# Shaping an antibody interface against an Aha1-like domain

A glutamate projected from a loop of the target toward the antibody's heavy chain, flanked by small polar residues. The target was a Bacteroidota protein containing an Activator of Hsp90 ATPase homologue 1/2-like C-terminal domain, and the binder was an Fv made of VH and VL.

Target sequence: MEFTLKTTLNAQAKDIYNAWISSEGHTKMTGGKATASNKIGGSFTAWNGYIQGENLVLEQDKRIVQSWRTSQFESHEEDSQVEVLLVEKGDSTELTLIHSKVPESGEHYIKGWDEHYFQPMKKYFTKN

Starting design: VH: QVQLKQSDAELVKPGASVKISCKASGYTFTYYNIHWVKQKPEQGLDWIGYINPYADITKYNEKFKDKVTLTADKSSSTASMHLNSLTSEDSAVYFCKRRDRPIEYWGQGTTLTVSS VL: DILMTQSHKFMSTSVGDRVSITCKASQDVGKFLAWYQQKPGRSPKVLIYSISNRQTGVPDRFTGSGSGTDFTLTISNVQSEDLTDYFCQQSFTAVITFGVGTKLELK

Predicted structure:
């Protein structure tokens, strides 16, 4: 299956992009330990190894495409794909997340993206 | 240390119901599916199904779907298997396991004896 | 469902020997083939996954091979602790199935 999610973040696209593809940035914005690469073909993990995959497309400050699976993927289930699109809207950025090739059992990832990514990211990118 | 500790052996009468529990420790319970497997004496292993404890999503082997209900309690990190309408064919050792590539962890097994 | 057939329920061997246990699937299972060891009164333990990859902590004397429908677990230099039960398993489909097992016994 496939689903599309959107959120608005109080940050420039470059800051969101760079946080997503770096170990330190991804860890800080989510609160879960991540390892990341800024190279096509590079591997990443997130949430203490719960999520893993590799970079498929990297368009600086605009678009990230990654293969994506969790420890809950069964052996017969192929990797899913996550596409992150960043469009600046004045002082903020609209993030569009397209999650495709999701296993039939993966509908719960919709709520997971909000709880473990969008909500933490809104807090992280909000300045006091 | 990852550990799956199952409930004690059960001796029950035909027609009753039973719940077999599997308490997880040493890892994030909601990150992994819990699978259940049946083993009758001198026979192979039968895969029963799994539960995703994060979302309470279950998958059943069709041959067990009317016999078995799988549940998970996040607050106690415990997966449970409920078997109904017990017959002698349900007498077996039942295992829970955490499936992850490449590492698997198994509970010690729970022996169920259905005796008239 | 995919039927997993282990043609020998029992096999006799001696310590130090080389033994091969076979498993045949009723259809192609790709790389989704694993081998398990089970000692009496204990839970199964995975030895080999994806046909030929040894699980962490499994000795080098255990090797897996095969493709398509025909698979083999080979134990070189058999040790006394290896004289127990071995099962193959497929996970190519959502319904996981196992072979009935092969018991290695002392000759």
């Amino acid at each position: 299956m496939e689903f599309t999610l959107k959120t608005t973040l109080n940050a420039q696209a470059k800051d969101i992009y760079n946080a997503w593809i770096s170990s330190e940035g991804h860890t800080k914005m989510t609160g879960g330990k991540a390892t990341a690469s800024n190279k096509i073909g590079g591997s990443f993990t997130a949430w203490n190894g719960y999520i893993q995959g590799e970079n498929l497309v990297l368009e600086q400050d605009k678009r990230i495409v990654q293969s994506w699976r969790t420890s809950q993927f069964e052996s017969h289930e192929e990797d899913s794909q996550v596409e992150v699109l960043l469009v600046e809207k004045g002082d903020s950025t609209e993030l569009t997340l397209i999650h495709s090739k999701v296993p039939e059992s993966g509908e719960h990832y919709i709520k997971g993206w909000d709880e473990h990514y969008f909500q933490p990211m809104k807090k992280y990118f909000t300045k006091n | 240390q990852v550990q799956l500790k199952q409930s004690d052996a059960e001796l029950v009468k035909p027609g009753a119901s039973v719940k077999i529990s599997c308490k997880a420790s040493g890892y994030t319970f909601t990150y992994y599916n819990i699978h259940w497997v049946k083993q009758k004496p001198e026979q192979g292993l039968d895969w029963i199904g799994y539960i995703n404890p994060y979302a309470d999503i279950t998958k059943y082997n069709e041959k067990f779907k009317d016999k078995v209900t799988l549940t998970a309690d996040k607050s106690s990190s415990t997966a449970s298997m409920h078997l109904n309408s017990l017959t002698s064919e349900d007498s077996a050792v039942y295992f829970c396991k955490r499936r992850d590539r490449p590492i698997e962890y198994w509970g010690q097994g729970t022996t169920l004896t259905v005796s008239s | 469902d995919i039927l997993m057939t282990q043609s020998h329920k029992f096999m006799s061997t001696s310590v130090g020997d080389r033994v091969s246990i076979t498993c045949k699937a009723s259809q192609d299972v790709g790389k989704f083939l694993a081998w398990y060891q089970q000692k009496p009164g204990r839970s199964p333990k995975v030895l080999i996954y994806s046909i030929s990859n040894r699980q962490t902590g499994v000795p080098d004397r255990f090797t897996g091979s095969g493709s398509g429908t025909d698979f083999t677990l080979t134990i070189s230099n058999v040790q006394s602790e290896d004289l127990t039960d071995y099962f193959c398993q497929q996970s190519f489909t959502a319904v996981i199935t196992f072979g009935v097992g092969t018991k290695l016994e002392l000759k």

All structures and changes in binding described here were predicted, not measured. Residues are numbered sequentially along each chain, not by an antibody scheme.

In the starting model, that glutamate, target E74, formed hydrogen bonds with VH N33 and H35, paired with the charge of VH R99, and lay against VH Y50. Nearby, target Q72 hydrogen-bonded with VH T30, N33 and N52. VL met target S75 and H76, while CDR-H2 reached a target helix at H108.

## CDR-H1 and CDR-H2

Round 1 substituted Y to F at position 32 and D to G at position 56, both in VH. Relative to the starting design, the pair strengthened the predicted association and was carried forward. F32 rested against target S71 as the tyrosine had, so that contact did not need the hydroxyl. Position 56 had no lasting contact before or after. The contacts did not explain the gain, and neither substitution could be credited alone.

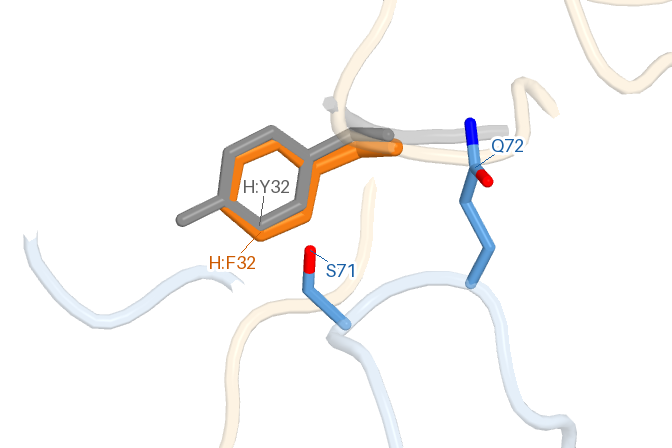
Y to F at VH position 32 beside target S71 and Q72, with the old side chain gray, the new one orange and target residues blue. Only one of the repeated predictions is pictured each time, with dashes for its possible hydrogen bonds; a bond that most other predictions lack is treated as absent in the text.

Round 2 substituted N to D at position 33 of VH. This was predicted to disfavor complex formation strongly, and was dropped. The asparagine had hydrogen-bonded to target E74 and the backbone of target Q72, whereas the variant could not be placed reliably. Aspartate is similar in size but lacks the amide donor, and its charge probably repelled E74.

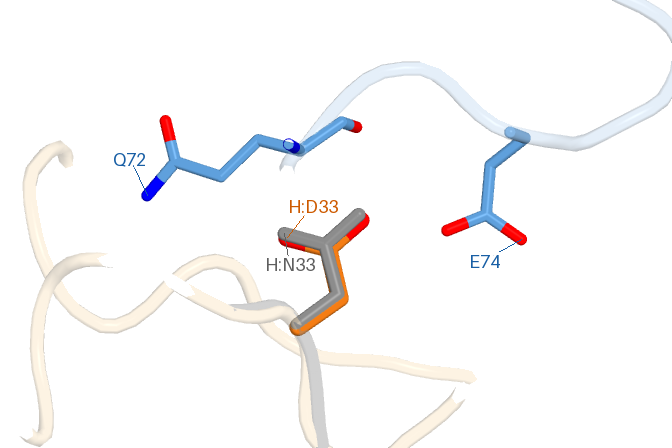
N to D at VH position 33, laid onto the earlier design's pose, with target Q72 and E74.

Round 3 substituted H to K at position 35 of VH. Under this substitution, modelled binding was far worse, so histidine stayed. H35 had hydrogen-bonded to target E74, and no dependable complex emerged with lysine. A positive charge near glutamate was apparently no replacement for the ring's compact shape and bonding geometry.

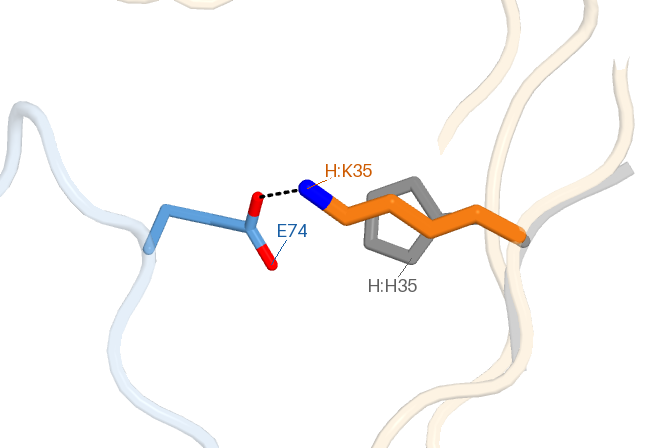
H to K at VH position 35, with target E74.

Round 4 combined Y to N at position 31 with Y to H at position 54, both in VH. Versus the best design so far, the variant was predicted to be the weaker binder and was set aside. N31 still met target Y50 and S71, and H54 still lay against target H108. However, VH N52 lost its hydrogen bond to target Q72 and VH A55 left H108, although VL A94 gained contact with target H76. The smaller side chains may together have loosened the fit of CDR-H2.

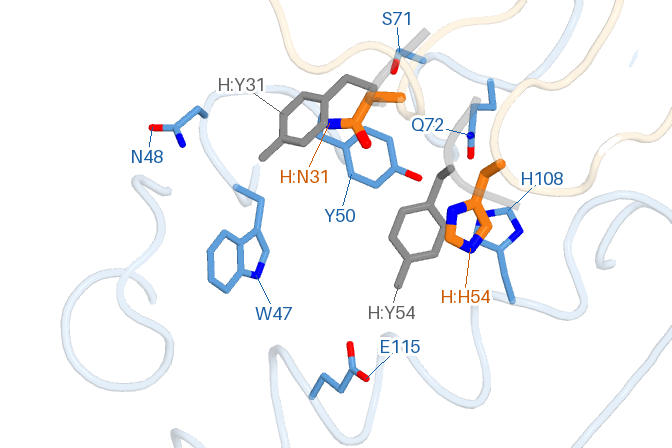
Y to N at VH position 31 and Y to H at VH position 54, with target residues including Y50, S71 and H108.

## The loops flanking target S71 to H76

Round 5 paired F to S at position 32 of VH with F to L at position 92 of VL. According to the structural model, the pair greatly decreased binding, and it was discarded. VH F32 had leaned on target S71, while VL F92 had only grazed target H76. The variant's placement was uncertain. Losing the VH ring may have left CDR-H1 less supported, but the two effects were not separated.

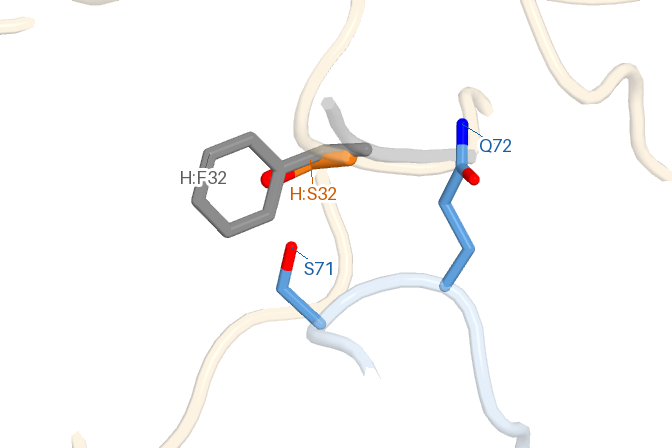
F to S at VH position 32, with target S71 and Q72.

Round 6 substituted F to K at position 92 of VL. For this variant, the interface was computed to bind better, and the lysine was kept. Both side chains merely brushed target H76, so no new contact accounted for the gain. A more polar residue may have suited this edge of the interface.

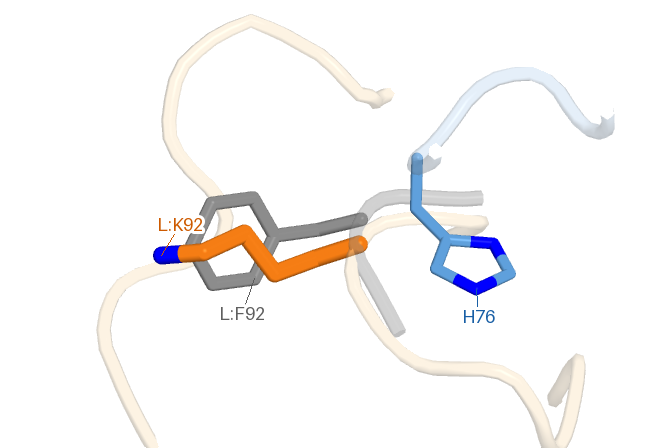
F to K at VL position 92, with target H76.

Round 7 combined R to G at position 101 of VH with K to Y at position 92 of VL. Relative to the best design so far, the pair did not appreciably alter the predicted association and was not adopted. Position 101 held no stable contact either way. Y92 skimmed target H76 as lysine had, and VL A94 settled against that histidine without evident benefit.

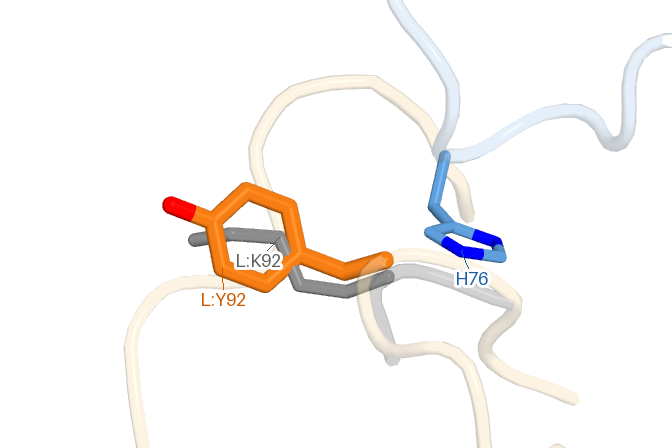
K to Y at VL position 92, with target H76.

Round 8 substituted N to K at position 53 and K to N at position 92, both in VL. In the prediction, this likely left complex formation unaffected, and neither was kept. Position 53 engaged no target residue consistently, and N92 remained marginal to target H76. VH R101 came near target R69, a meeting of like charges with no apparent net cost.

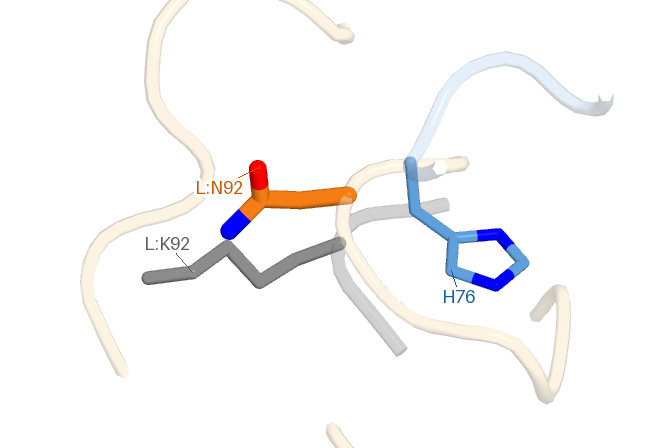
K to N at VL position 92, with target H76.

Round 9 paired Q to F at position 55 with K to N at position 92, both in VL. Under these substitutions, computed binding was essentially unaffected, so the design stood. Neither residue at 55 held the target, N92 grazed target H76, and VL A94 again gained contact there. Position 92 therefore seemed not to require a positive charge.

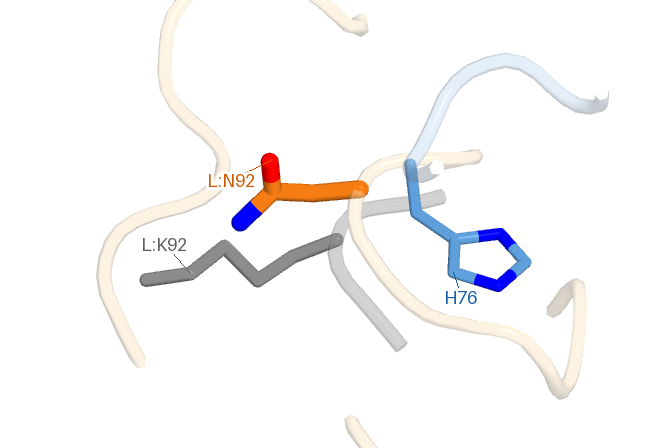
K to N at VL position 92, beside target H76.

## CDR-H1, its neighbors and CDR-L1

Round 10 substituted N to Q at position 33 and H to R at position 35, both in VH. Versus the best design so far, the variant was expected to be a much weaker binder and was rejected. The original pair had hydrogen-bonded to target E74, with N33 also holding target Q72, but the variant gave no trustworthy arrangement. Both replacements can donate hydrogen bonds, so their extra length was a plausible obstacle.

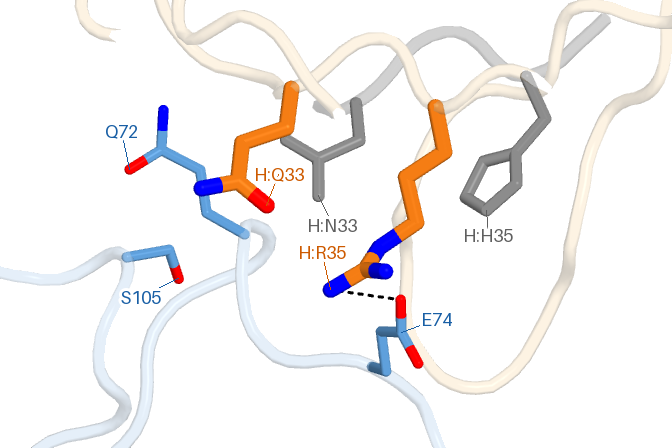
N to Q at VH position 33 and H to R at VH position 35, with target Q72, E74 and S105.

Round 11 substituted G to K at position 30 of VL. According to the structural model, this left binding about the same, and glycine remained. Neither residue made a persistent target contact, so the added charge apparently found no partner.

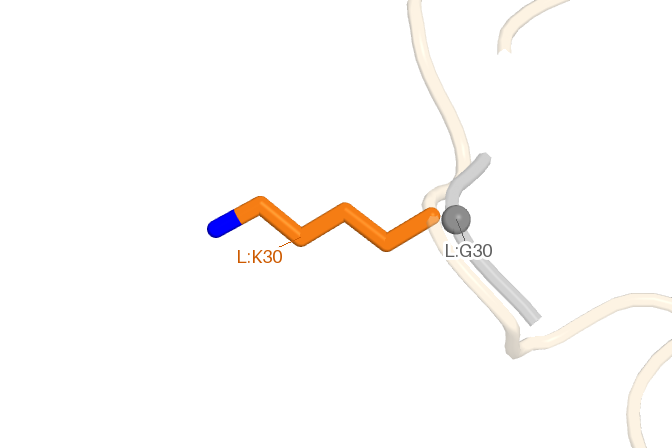
G to K at VL position 30, with no target residue close enough to draw.

Round 12 combined N to Y at position 33 with P to G at position 53, both in VH. For this variant, the interface was predicted to bind far worse, and both were dropped. N33 had bridged target Q72 and E74, whereas P53 had scarcely reached Q72. No reliable complex was obtained. Tyrosine may have crowded the polar site, and glycine may have made CDR-H2 more flexible.

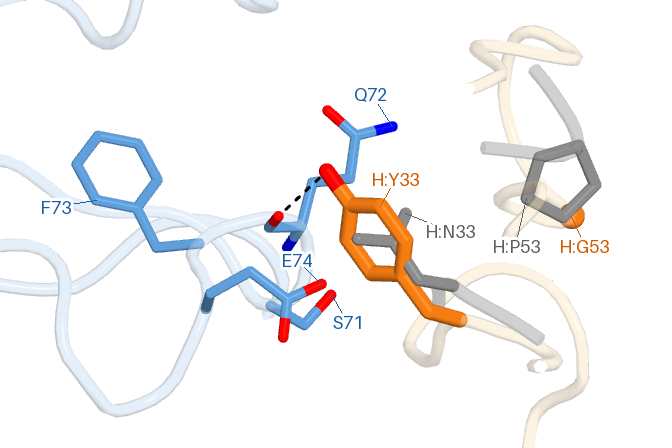
N to Y at VH position 33 and P to G at VH position 53, with target S71, Q72, F73 and E74.

## CDR-H3 and the surrounding rim

Round 13 paired P to A at position 102 of VH with G to K at position 30 of VL. Relative to the best design so far, the pair strengthened the modelled association, and both were carried forward. Neither position held the target before or after, but VH R101 gained a hydrogen bond to target Q52 and VL A94 met target H76. Since the lysine alone had made little difference, the alanine probably mattered, by itself or jointly with it. Removing proline's backbone constraint may have let CDR-H3 settle differently.

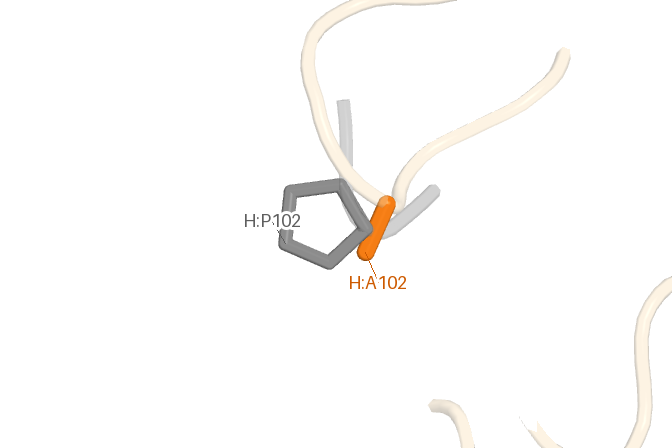
P to A at VH position 102, with no target residue close enough to draw.

Round 14 substituted T to I at position 28 and R to G at position 101, both in VH. By prediction, these likely left complex formation unaffected, and they were not retained. Position 28 had no steady partner in either form. The bond from R101 to target Q52 and the VL A94 contact disappeared, while VH R99 gained a hydrogen bond to the backbone of target F73.

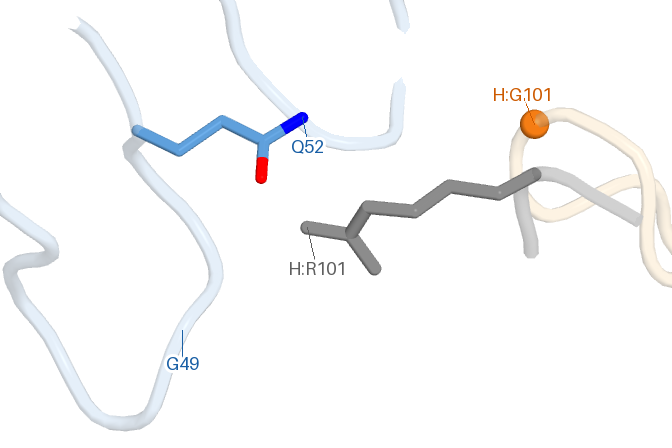
R to G at VH position 101, with target G49 and Q52.

Round 15 combined R to G at position 101 of VH with Q to L at position 55 of VL. Under this pair, predicted binding was about unchanged, and neither was adopted. The bond to target Q52 was lost again, VH R99 came to rest on target S75, and VL position 55 remained uninvolved.

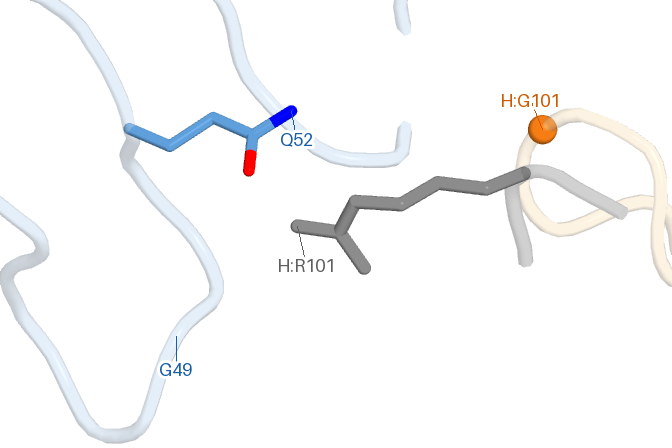
R to G at VH position 101, near target G49 and Q52.

Round 16 tested R to G at position 101 of VH alone. Versus the best design so far, the modelled variant was probably an equally good binder, and arginine stayed. Glycine gave up the hydrogen bond to target Q52 with no replacement, suggesting that this bond had not driven the gain in round 13. Such bonds often add little, because water can satisfy the same groups.

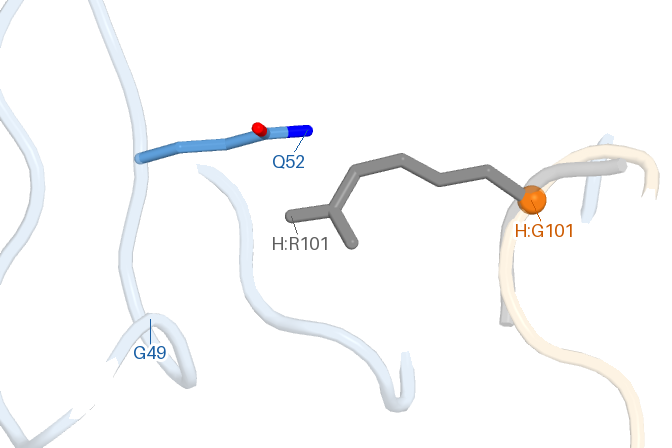
R to G at VH position 101, beside target G49 and Q52.

## CDR-H1 and CDR-L3

Round 17 paired Y to L at position 31 of VH with S to H at position 91 of VL. According to the structural model, the pair decreased binding, and it was discarded. L31 still lay against target Y50 but lost the tyrosine's hydrogen bonds to target S71 and the W47 backbone. H91 kept the backbone bond to target S75 but lost the one made by serine's hydroxyl. VH A55 also left target H108. A new bond from VH D100 to target S71 apparently did not compensate.

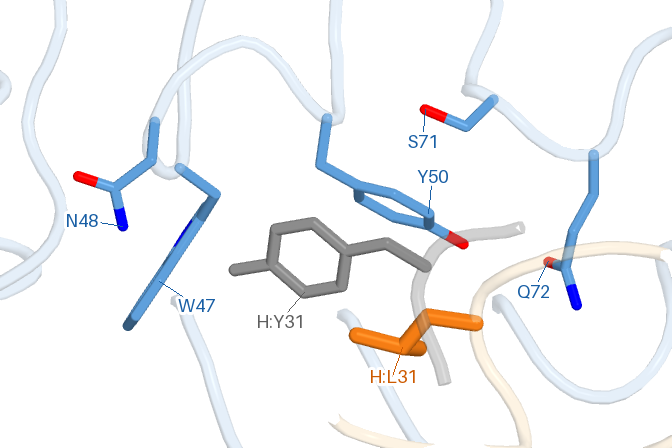
Y to L at VH position 31, with target W47, N48, Y50, S71 and Q72.

## The whole interface

The best design overall came from round 13 and was predicted to bind far better than the start. It carried F32, G56 and A102 in VH, and K30 and K92 in VL. Its interface was modelled with moderate confidence.

Final design: VH: QVQLKQSDAELVKPGASVKISCKASGYTFTYFNIHWVKQKPEQGLDWIGYINPYAGITKYNEKFKDKVTLTADKSSSTASMHLNSLTSEDSAVYFCKRRDRAIEYWGQGTTLTVSS VL: DILMTQSHKFMSTSVGDRVSITCKASQDVKKFLAWYQQKPGRSPKVLIYSISNRQTGVPDRFTGSGSGTDFTLTISNVQSEDLTDYFCQQSKTAVITFGVGTKLELK

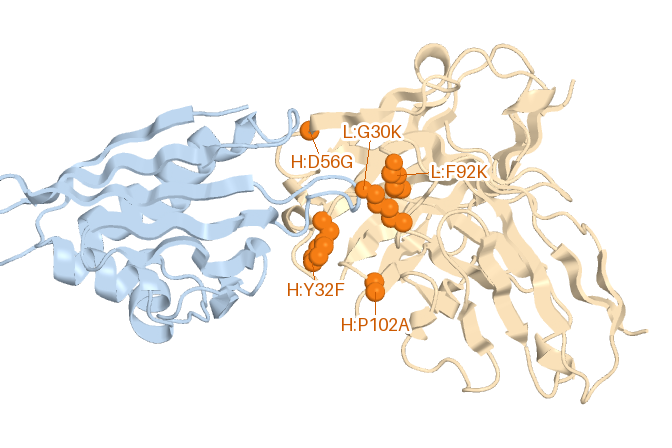
The final complex, with the target pale blue, the binder pale orange and side chains that differ from the start as orange spheres.

The predictions favored compact hydrogen-bonding partners for target Q72 and E74, above all VH N33 and H35. Around them, they favored aromatic residues at VH positions 31, 32 and 54, against target Y50, S71 and H108 respectively, and a small hydroxyl at VL position 91 for target S75, though that evidence came from paired substitutions. At the rim, they favored a residue more polar than phenylalanine at VL position 92, and VH A102 alongside VL K30, while the side chain of VH R101 was dispensable. The changes to avoid were an acid at VH position 33, a long basic residue at VH position 35 and, probably, any added bulk facing target E74.